The target was the HPt domain-containing protein from Croceibacter atlanticus.

Target sequence: MYNLNDIKDIANGDQEFLRTLIKTFIVEVPPDANGLSEAVENGNAALAYQYAHKLKPNLKSFGLNLDFEIGVIENWSERKTEQENAAKASLAISSTIHKVIKSLREDYSL

Starting nanobody (VHH), numbered sequentially along the chain: QVQLQESGGGLVQPGGSLRLSCAASGTLANIWIIGWYRQAPGKERELVASISSGGLPHYAESVEGRFTISRDNVKNTLYLQMNSLKPEDTAMYYCRDFSGKSWGQGTQVTVSS

The predicted pose of the binder on its target:
């Protein structure tokens, strides 16, 4: 579901820092994911782009493999995709984030 | 890739203060984790402090309570306020974008009588 190789490389053996990075993801990502979902639901492609772009480095660092879905949202703001496809991508992003956070909380006792 | 340029280093007496700056060429707000490392002569680089885009800081135990990291996303600048400096803080200080793995060129801090 997730891959912490990049995060572990950043932490470089510092277990307290590793836990801090994971906790930061758990705390900061859900509000942005909620903002993305609301923007898509409201048809606000510009705001959806902003949230998707902000989420991208976090999702990539945790190895979530959501680059395609993020790209769909970003292309919607450029009017290269349809809102129905943006809604599907947003749901996939949100669903994956919730599953990953549940797993991270269990795996690291957070 | 974001380019990083450090400044604000110098010579200071023990107990003194310095504020380091790190100017980012790109949009700092798009960097999830950014922070400071330092390298003393003959030692490996070590983490000093980091800060998330949401403002959550992390400090090495050796500097906690004495150093404060902050970021100004409007000015695209990362700061490290260093108080109560000790000779052990003497090192080259580097800014690092952890997401993109970019490093700055460093700024020297020397704490000496």
């Amino acid at each position: 579901m997730y891959n912490l190789n990049d995060i572990k490389d950043i932490a470089n053996g510092d277990q307290e820092f590793l836990r801090t990075l994971i906790k930061t993801f758990i705390v900061e990502v859900p509000p942005d994911a909620n903002g993305l979902s609301e923007a898509v639901e409201n048809g606000n492609a510009a705001l959806a782009y902003q949230y998707a772009h902000k989420l991208k480095p976090n999702l990539k660092s945790f190895g979530l493999n959501l680059d395609f879905e993020i790209g769909v949202i970003e292309n919607w703001s450029e009017r290269k995709t349809e809102q129905e496809n943006a809604a599907k991508a947003s749901l996939a992003i949100s669903s994956t984030i919730h599953k990953v956070i549940k797993s991270l909380r269990e795996d690291y006792s957070l | 890739q974001v380019q990083l340029q450090e400044s604000g280093g110098g010579l200071v007496q023990p107990g003194g203060s310095l504020r380091l700056s790190c100017a980012a060429s790109g949009t700092l707000a798009n960097i999830w984790i950014i922070g400071w490392y330092r390298q003393a002569p003959g030692k490996e680089r070590e983490l000093v402090a980091s800060i998330s885009s949401g403002g959550l800081p992390h400090y090495a135990e050796s500097v906690e309570g004495r150093f404060t990291i902050s970021r100004d996303n409007v000015k695209n600048t990362l700061y490290l306020q260093m108080n109560s400096l000790k000779p052990e803080d003497t090192a080259m200080y580097y800014c690092r974008d952890f997401s993109g793995k970019s490093w700055g060129q460093g700024t020297q801090v020397t704490v000496s009588s």

All structures and outcomes here were computed predictions, assessed at the binding interface, rather than measurements.

Round 1 tried Phe98Trp in the binder's CDR3, where phenylalanine had rested against target Ile10 and Phe17. The variant was a predicted regression from the parent, the starting design, and was dropped. It could not be placed reliably on the target, perhaps because the larger ring lacked room.

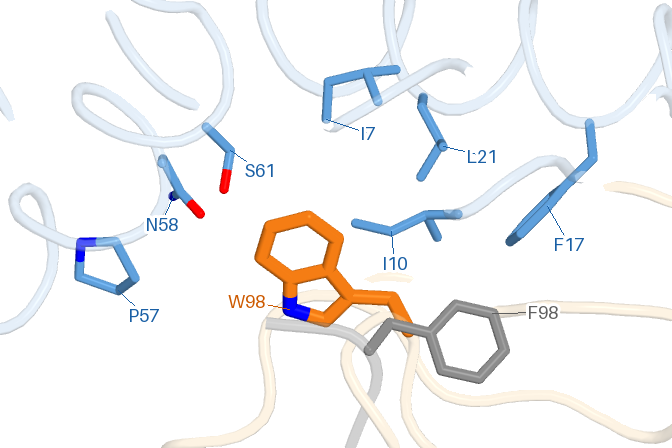
Phe98Trp near target Ile10 and Phe17, with the old side chain gray, the new one orange and target residues blue. Dashes in these pictures mark polar contacts in a single prediction; the text goes by what most predictions agree on, which may be fewer bonds.

Round 2 tried Ser99Ile, at a CDR3 position with no consistent target contact. The computed consequence for complex formation was a gain, and the variant became the parent. Isoleucine reached target Pro57 and Ser61, probably burying surface that serine had left open. Binder Ser53 gained a hydrogen bond to target Glu28, while binder Trp32 lost its bond to target Asn58.

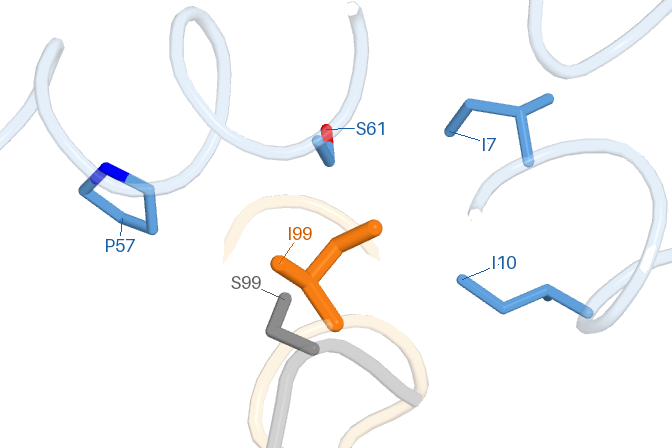
Ser99Ile beside target Pro57 and Ser61.

Round 3 tried Leu56Ile+His58Tyr in CDR2. Leucine had grazed target Thr24 and Glu28, and histidine had met target Glu16 and Phe17. The predicted binding outcome, compared with the parent, was a large gain, and both substitutions were kept. Isoleucine settled against target Thr24, Val27 and Glu28, while tyrosine added target Thr20 and a hydrogen bond to target Asp14. Fuller coverage may have helped, but neither substitution could be credited alone.

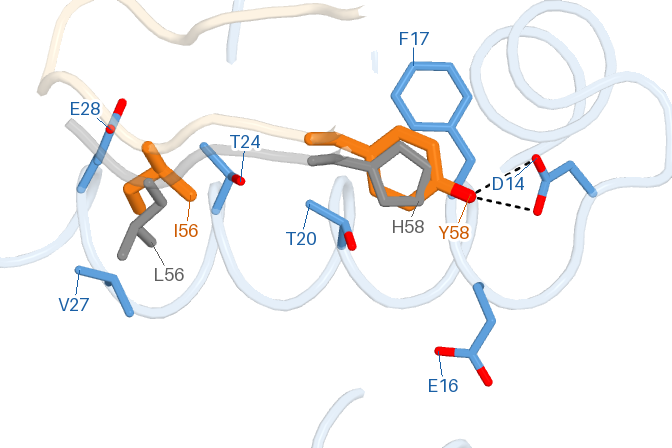
Leu56Ile+His58Tyr with target Asp14, Phe17, Thr20, Thr24, Val27 and Glu28.

Round 4 tried Trp32Thr+Gly54Lys+Ile56His+Tyr58Ile. In CDR1, tryptophan had touched target Thr24, Phe25, Asn58 and Phe62. Both it and the glycine backbone had hydrogen-bonded to target Glu28, and binder Ile56 and Tyr58 had made the contacts just described. By prediction, this variant may well bind much less tightly than the parent, and it was discarded. Threonine met only target Asn58, lysine lay against target Glu28 without the backbone bond, and the other two hardly reached the target. The combined loss of packing was the likely cost.

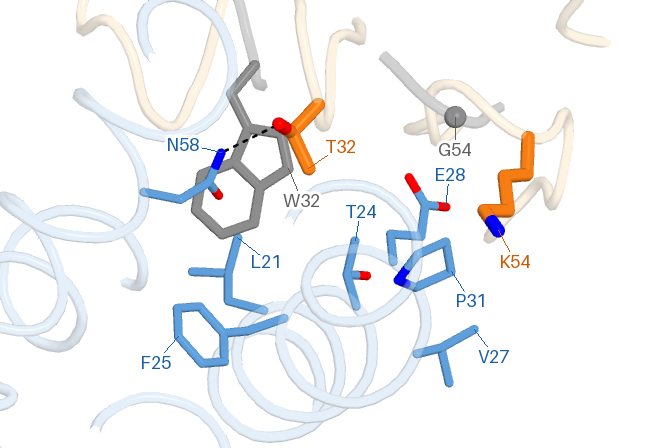
Trp32Thr and Gly54Lys near target Thr24, Phe25, Glu28 and Asn58.

Round 5 tried Asn30Asp+Trp32Leu+Ile33Val+Gly100Arg. Asparagine had brushed target His53 and Pro57, tryptophan had occupied the same patch as before, isoleucine had touched target Leu21, and glycine had no regular partner. The variant was a predicted improvement on the parent and replaced it. Aspartate met the oppositely charged target Lys54, leucine touched target Thr24, Val29 and Asn58, valine kept target Leu21, and arginine reached target Pro57. Binder Ile56 lost its contacts, but binder Ser53 bonded to target Glu28 through backbone and side chain, so the smaller CDR1 residues may have let CDR2 reseat.

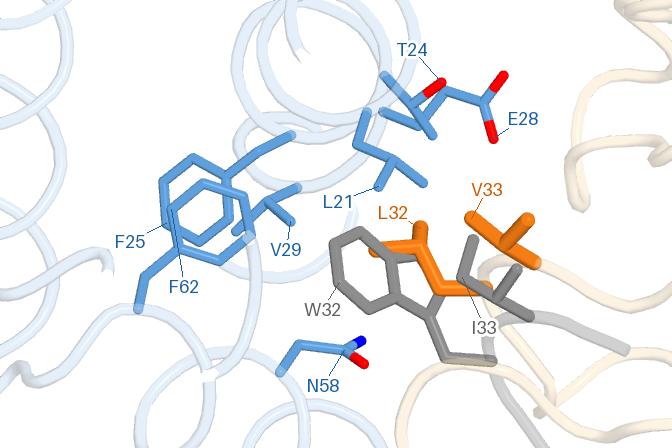
Trp32Leu and Ile33Val near target Leu21, Thr24, Val29 and Asn58.

Round 6 tried Ser52Asp+Tyr58Phe in CDR2. Serine had touched target Thr24 and hydrogen-bonded to target Glu28, while tyrosine had bonded to target Asp14 and covered target Glu16, Phe17 and Thr20. The modelled effect on complex formation was a large loss, and the parent stayed. No trustworthy bound arrangement emerged. A negative charge beside target Glu28 was a plausible cause, although the tyrosine hydroxyl was removed at the same time.

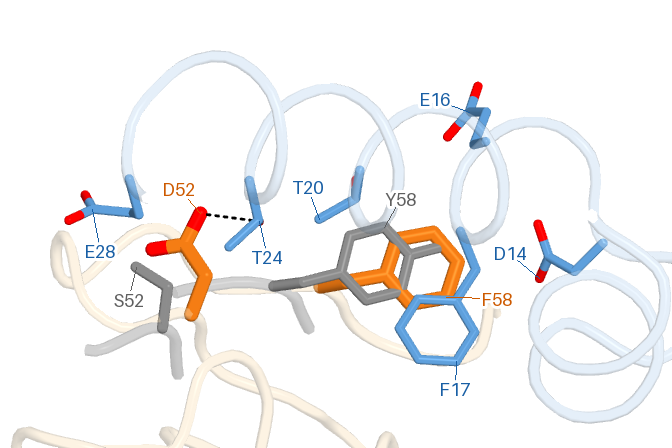
Ser52Asp+Tyr58Phe with target Asp14, Phe17, Thr24 and Glu28.

Round 7 tried Phe98Val, replacing the ring that lay against target Ile10 and Phe17. Relative to the parent, the predicted binding outcome was a gain, and valine was carried forward. It only skimmed target Ile10, Phe17 and Leu21, so added contact did not explain the result. Together with round 1, this suggested that bulk here crowded the interface.

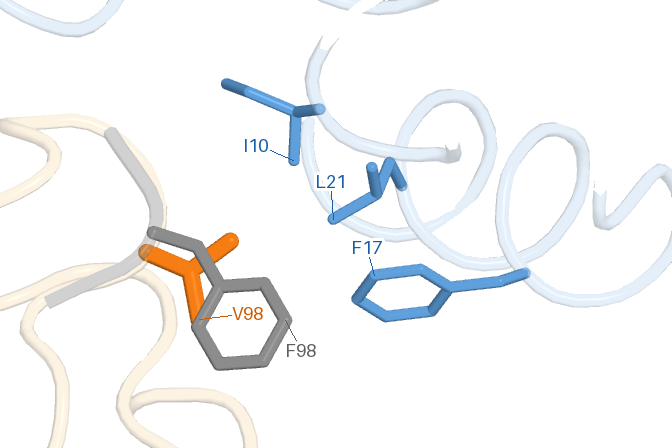
Phe98Val beside target Ile10, Phe17 and Leu21.

Round 8 tried Leu32Phe+Ser50Thr. Leucine had touched target Thr24 and Asn58, and the CDR2 serine had touched target Phe17. The models indicated that this variant may well bind less tightly than the parent, which was retained. Phenylalanine met target Glu28, Val29 and Asn58, and threonine kept target Phe17. Binder Asp30 left target Lys54 and binder Ser53 lost its backbone bond to target Glu28, suggesting that the added bulk displaced both loops.

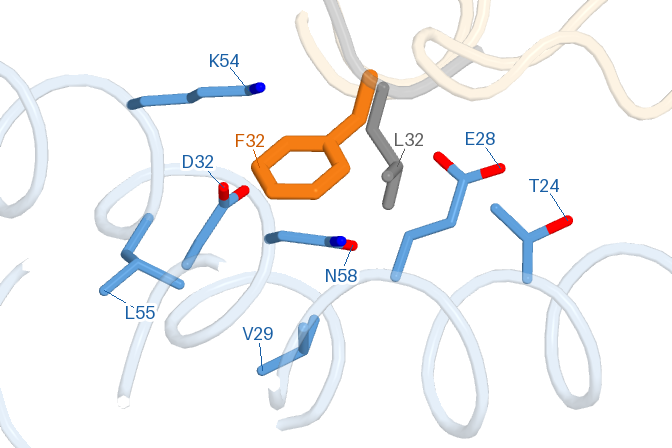
Leu32Phe among target Thr24, Glu28, Val29, Lys54 and Asn58.

Round 9 tried Leu32Val+Ser53Gly, changing that same leucine and the serine whose backbone and side chain had bonded to target Glu28. This was a predicted regression from the parent and was not kept. Valine reached only target Asn58, glycine scarcely met target Glu28, and binder Asp30 again left target Lys54. Either the shorter reach or the missing hydrogen bonds could have been responsible.

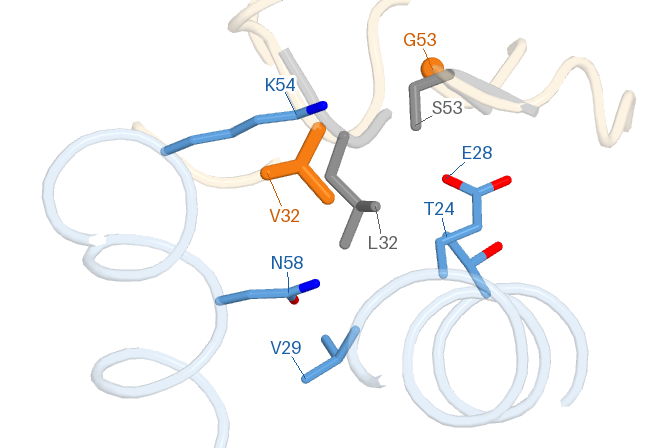
Leu32Val+Ser53Gly near target Thr24, Glu28 and Asn58.

Round 10 tried Ser50Phe, where serine had sat against target Phe17. The computed consequence for complex formation was a loss, leaving the parent in place. The ring touched target Phe17 and Thr20, but binder Tyr58 lost its hydrogen bond to target Asp14. That may have been a symptom of crowding around target Phe17.

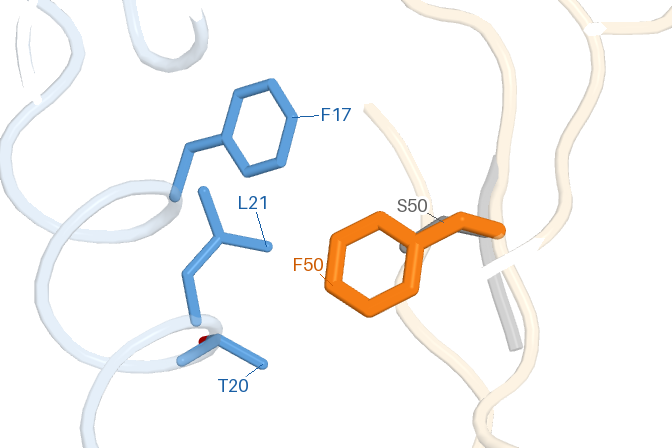
Ser50Phe beside target Phe17, Thr20 and Leu21.

Round 11 tried Tyr58His, restoring the starting residue where tyrosine had bonded to target Asp14 and covered target Glu16, Phe17 and Thr20. The predicted binding outcome against the parent was a wash, so tyrosine stayed. Histidine, also a polar ring, reproduced all those contacts. This hinted that round 3 owed more to Leu56Ile, though the surrounding sequence had since changed.

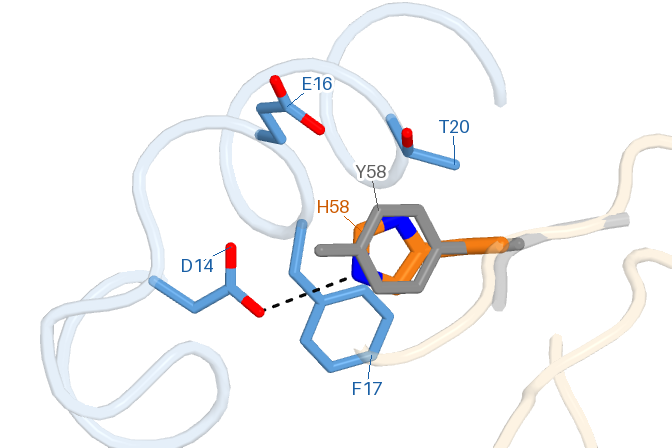
Tyr58His with target Asp14, Glu16, Phe17 and Thr20.

Round 12 tried Tyr58Ala, removing the ring that made those same contacts. This variant was expected to bind about as tightly as the parent and was not adopted. Alanine merely brushed target Thr20, while binder Leu32, Val33 and Val98 gained contact with target Val29, Thr24 and Phe17, respectively. The ring and its hydrogen bond appeared dispensable, possibly because packing elsewhere compensated.

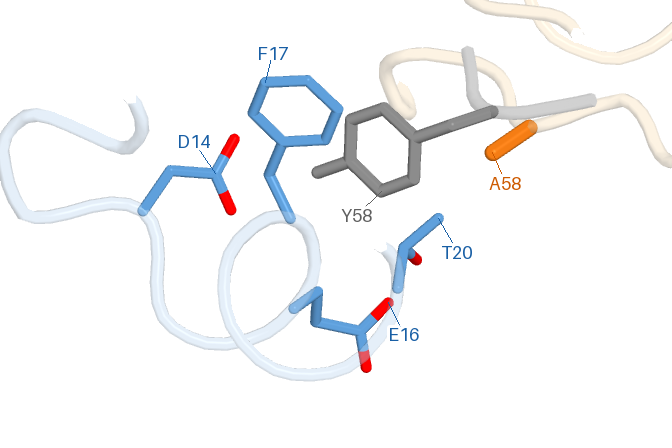
Tyr58Ala with target Asp14, Glu16, Phe17 and Thr20.

Round 13 tried Ser52Thr+Tyr58Leu+Ile99Ser+Lys101Arg. Serine had bonded to target Glu28, tyrosine had held its usual contacts, and isoleucine had touched target Pro57. The CDR3 lysine had formed a salt bridge with target Asp6 and touched target Ile10. The variant was a predicted regression from the parent and was set aside. The binder shifted, bringing threonine to target Phe17 and Leu21 and leucine to target Ala11, Asp14 and Phe17. The new serine still met target Pro57, but arginine found no stable partner. Losing the salt bridge and the CDR2 bonds to target Glu28 probably outweighed the new contacts.

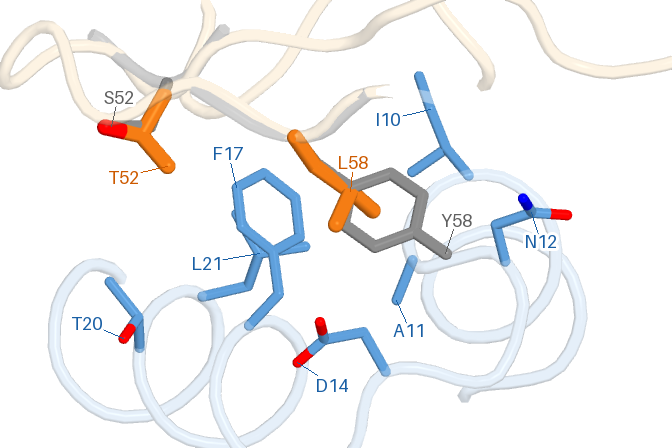
Ser52Thr and Tyr58Leu near target Ala11, Asp14, Phe17 and Leu21, with the old binder laid onto the new pose.

Round 14 tried Ile99Gln, where isoleucine had leaned on target Pro57. The modelled effect on complex formation was a large loss, and isoleucine was retained. Glutamine gave up that contact for a hydrogen bond to target Ser61. As in round 2, a nonpolar side chain seemed to suit the proline ring better than a polar one.

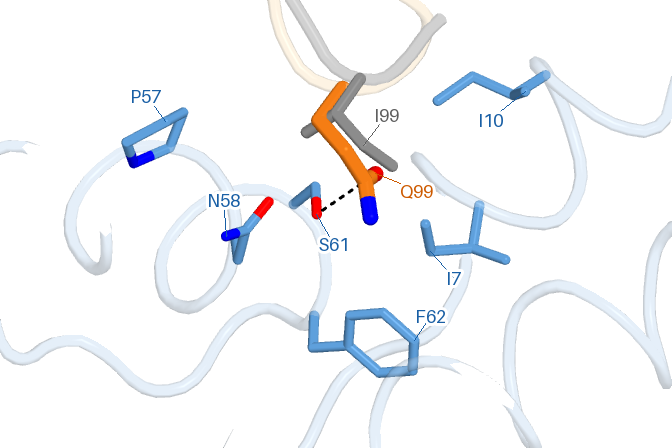
Ile99Gln beside target Pro57 and Ser61.

Round 15 tried Ser52Val, replacing the serine that hydrogen-bonded to target Glu28. Compared with the parent, the predicted binding outcome was a large loss, and serine stayed. Valine touched target Thr24 but had no hydroxyl to offer, and binder Ser53 also lost its backbone bond to target Glu28. Serine apparently anchored the loop to that carboxylate.

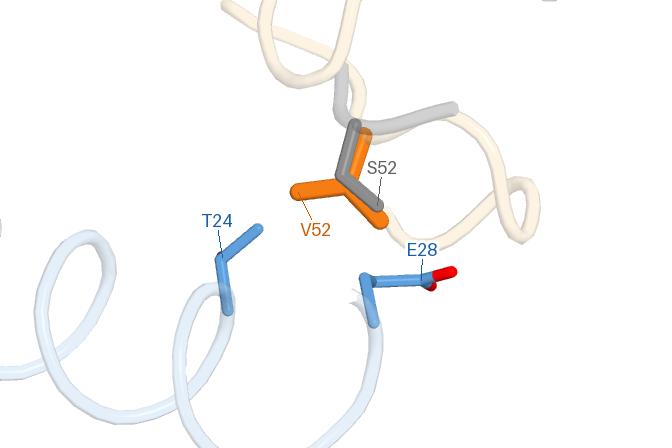
Ser52Val beside target Thr24 and Glu28.

Round 16 tried Gly54Leu in CDR2, where the glycine backbone had bonded to target Glu28. By prediction, the variant may well bind as tightly as the parent, which remained unchanged. Leucine preserved the bond and added contact with the same glutamate, suggesting that the backbone mattered more than the side chain.

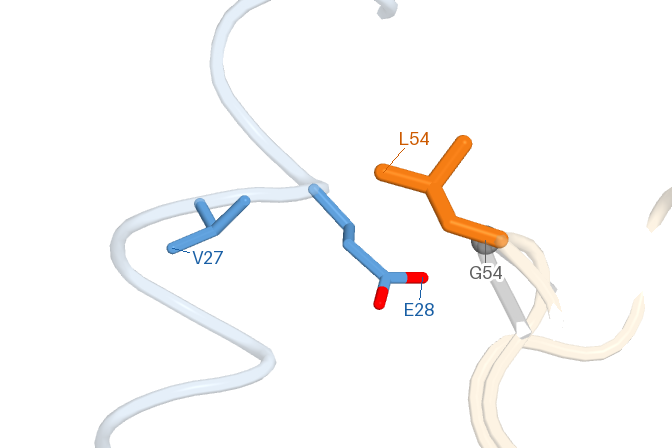
Gly54Leu beside target Val27 and Glu28.

The best design overall came from round 7 and carried Asn30Asp+Trp32Leu+Ile33Val+Leu56Ile+His58Tyr+Phe98Val+Ser99Ile+Gly100Arg. It was predicted to bind far better than the starting nanobody, with a confidently modelled interface.

Final sequence: QVQLQESGGGLVQPGGSLRLSCAASGTLADILVIGWYRQAPGKERELVASISSGGIPYYAESVEGRFTISRDNVKNTLYLQMNSLKPEDTAMYYCRDVIRKSWGQGTQVTVSS

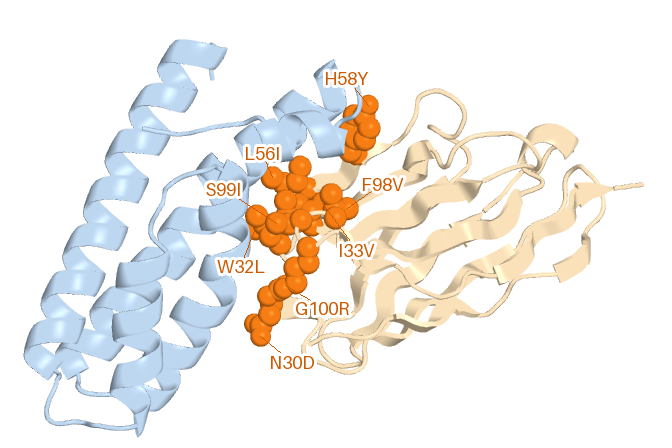
The final complex, with the target pale blue, the binder pale orange and side chains that differ from the start as orange spheres.

The predictions favored hydrogen bonds to target Glu28 from binder Ser52, Ser53 and the backbone at position 54, along with nonpolar Ile99 against target Pro57. They also favored small side chains near target Phe17, namely binder Ser50 and Val98. Binder Leu32 against target Thr24 and Asn58, Val33 against target Leu21, Asp30 beside target Lys54 and the Lys101 salt bridge to target Asp6 belonged to the best interface, but none was tested alone. Binder position 58 tolerated tyrosine, histidine or alanine, and position 54 tolerated leucine. The predictions argued against large rings at binder positions 50 and 98, polar residues at 99, and replacing Ser52, most clearly with valine and probably also with an acidic residue.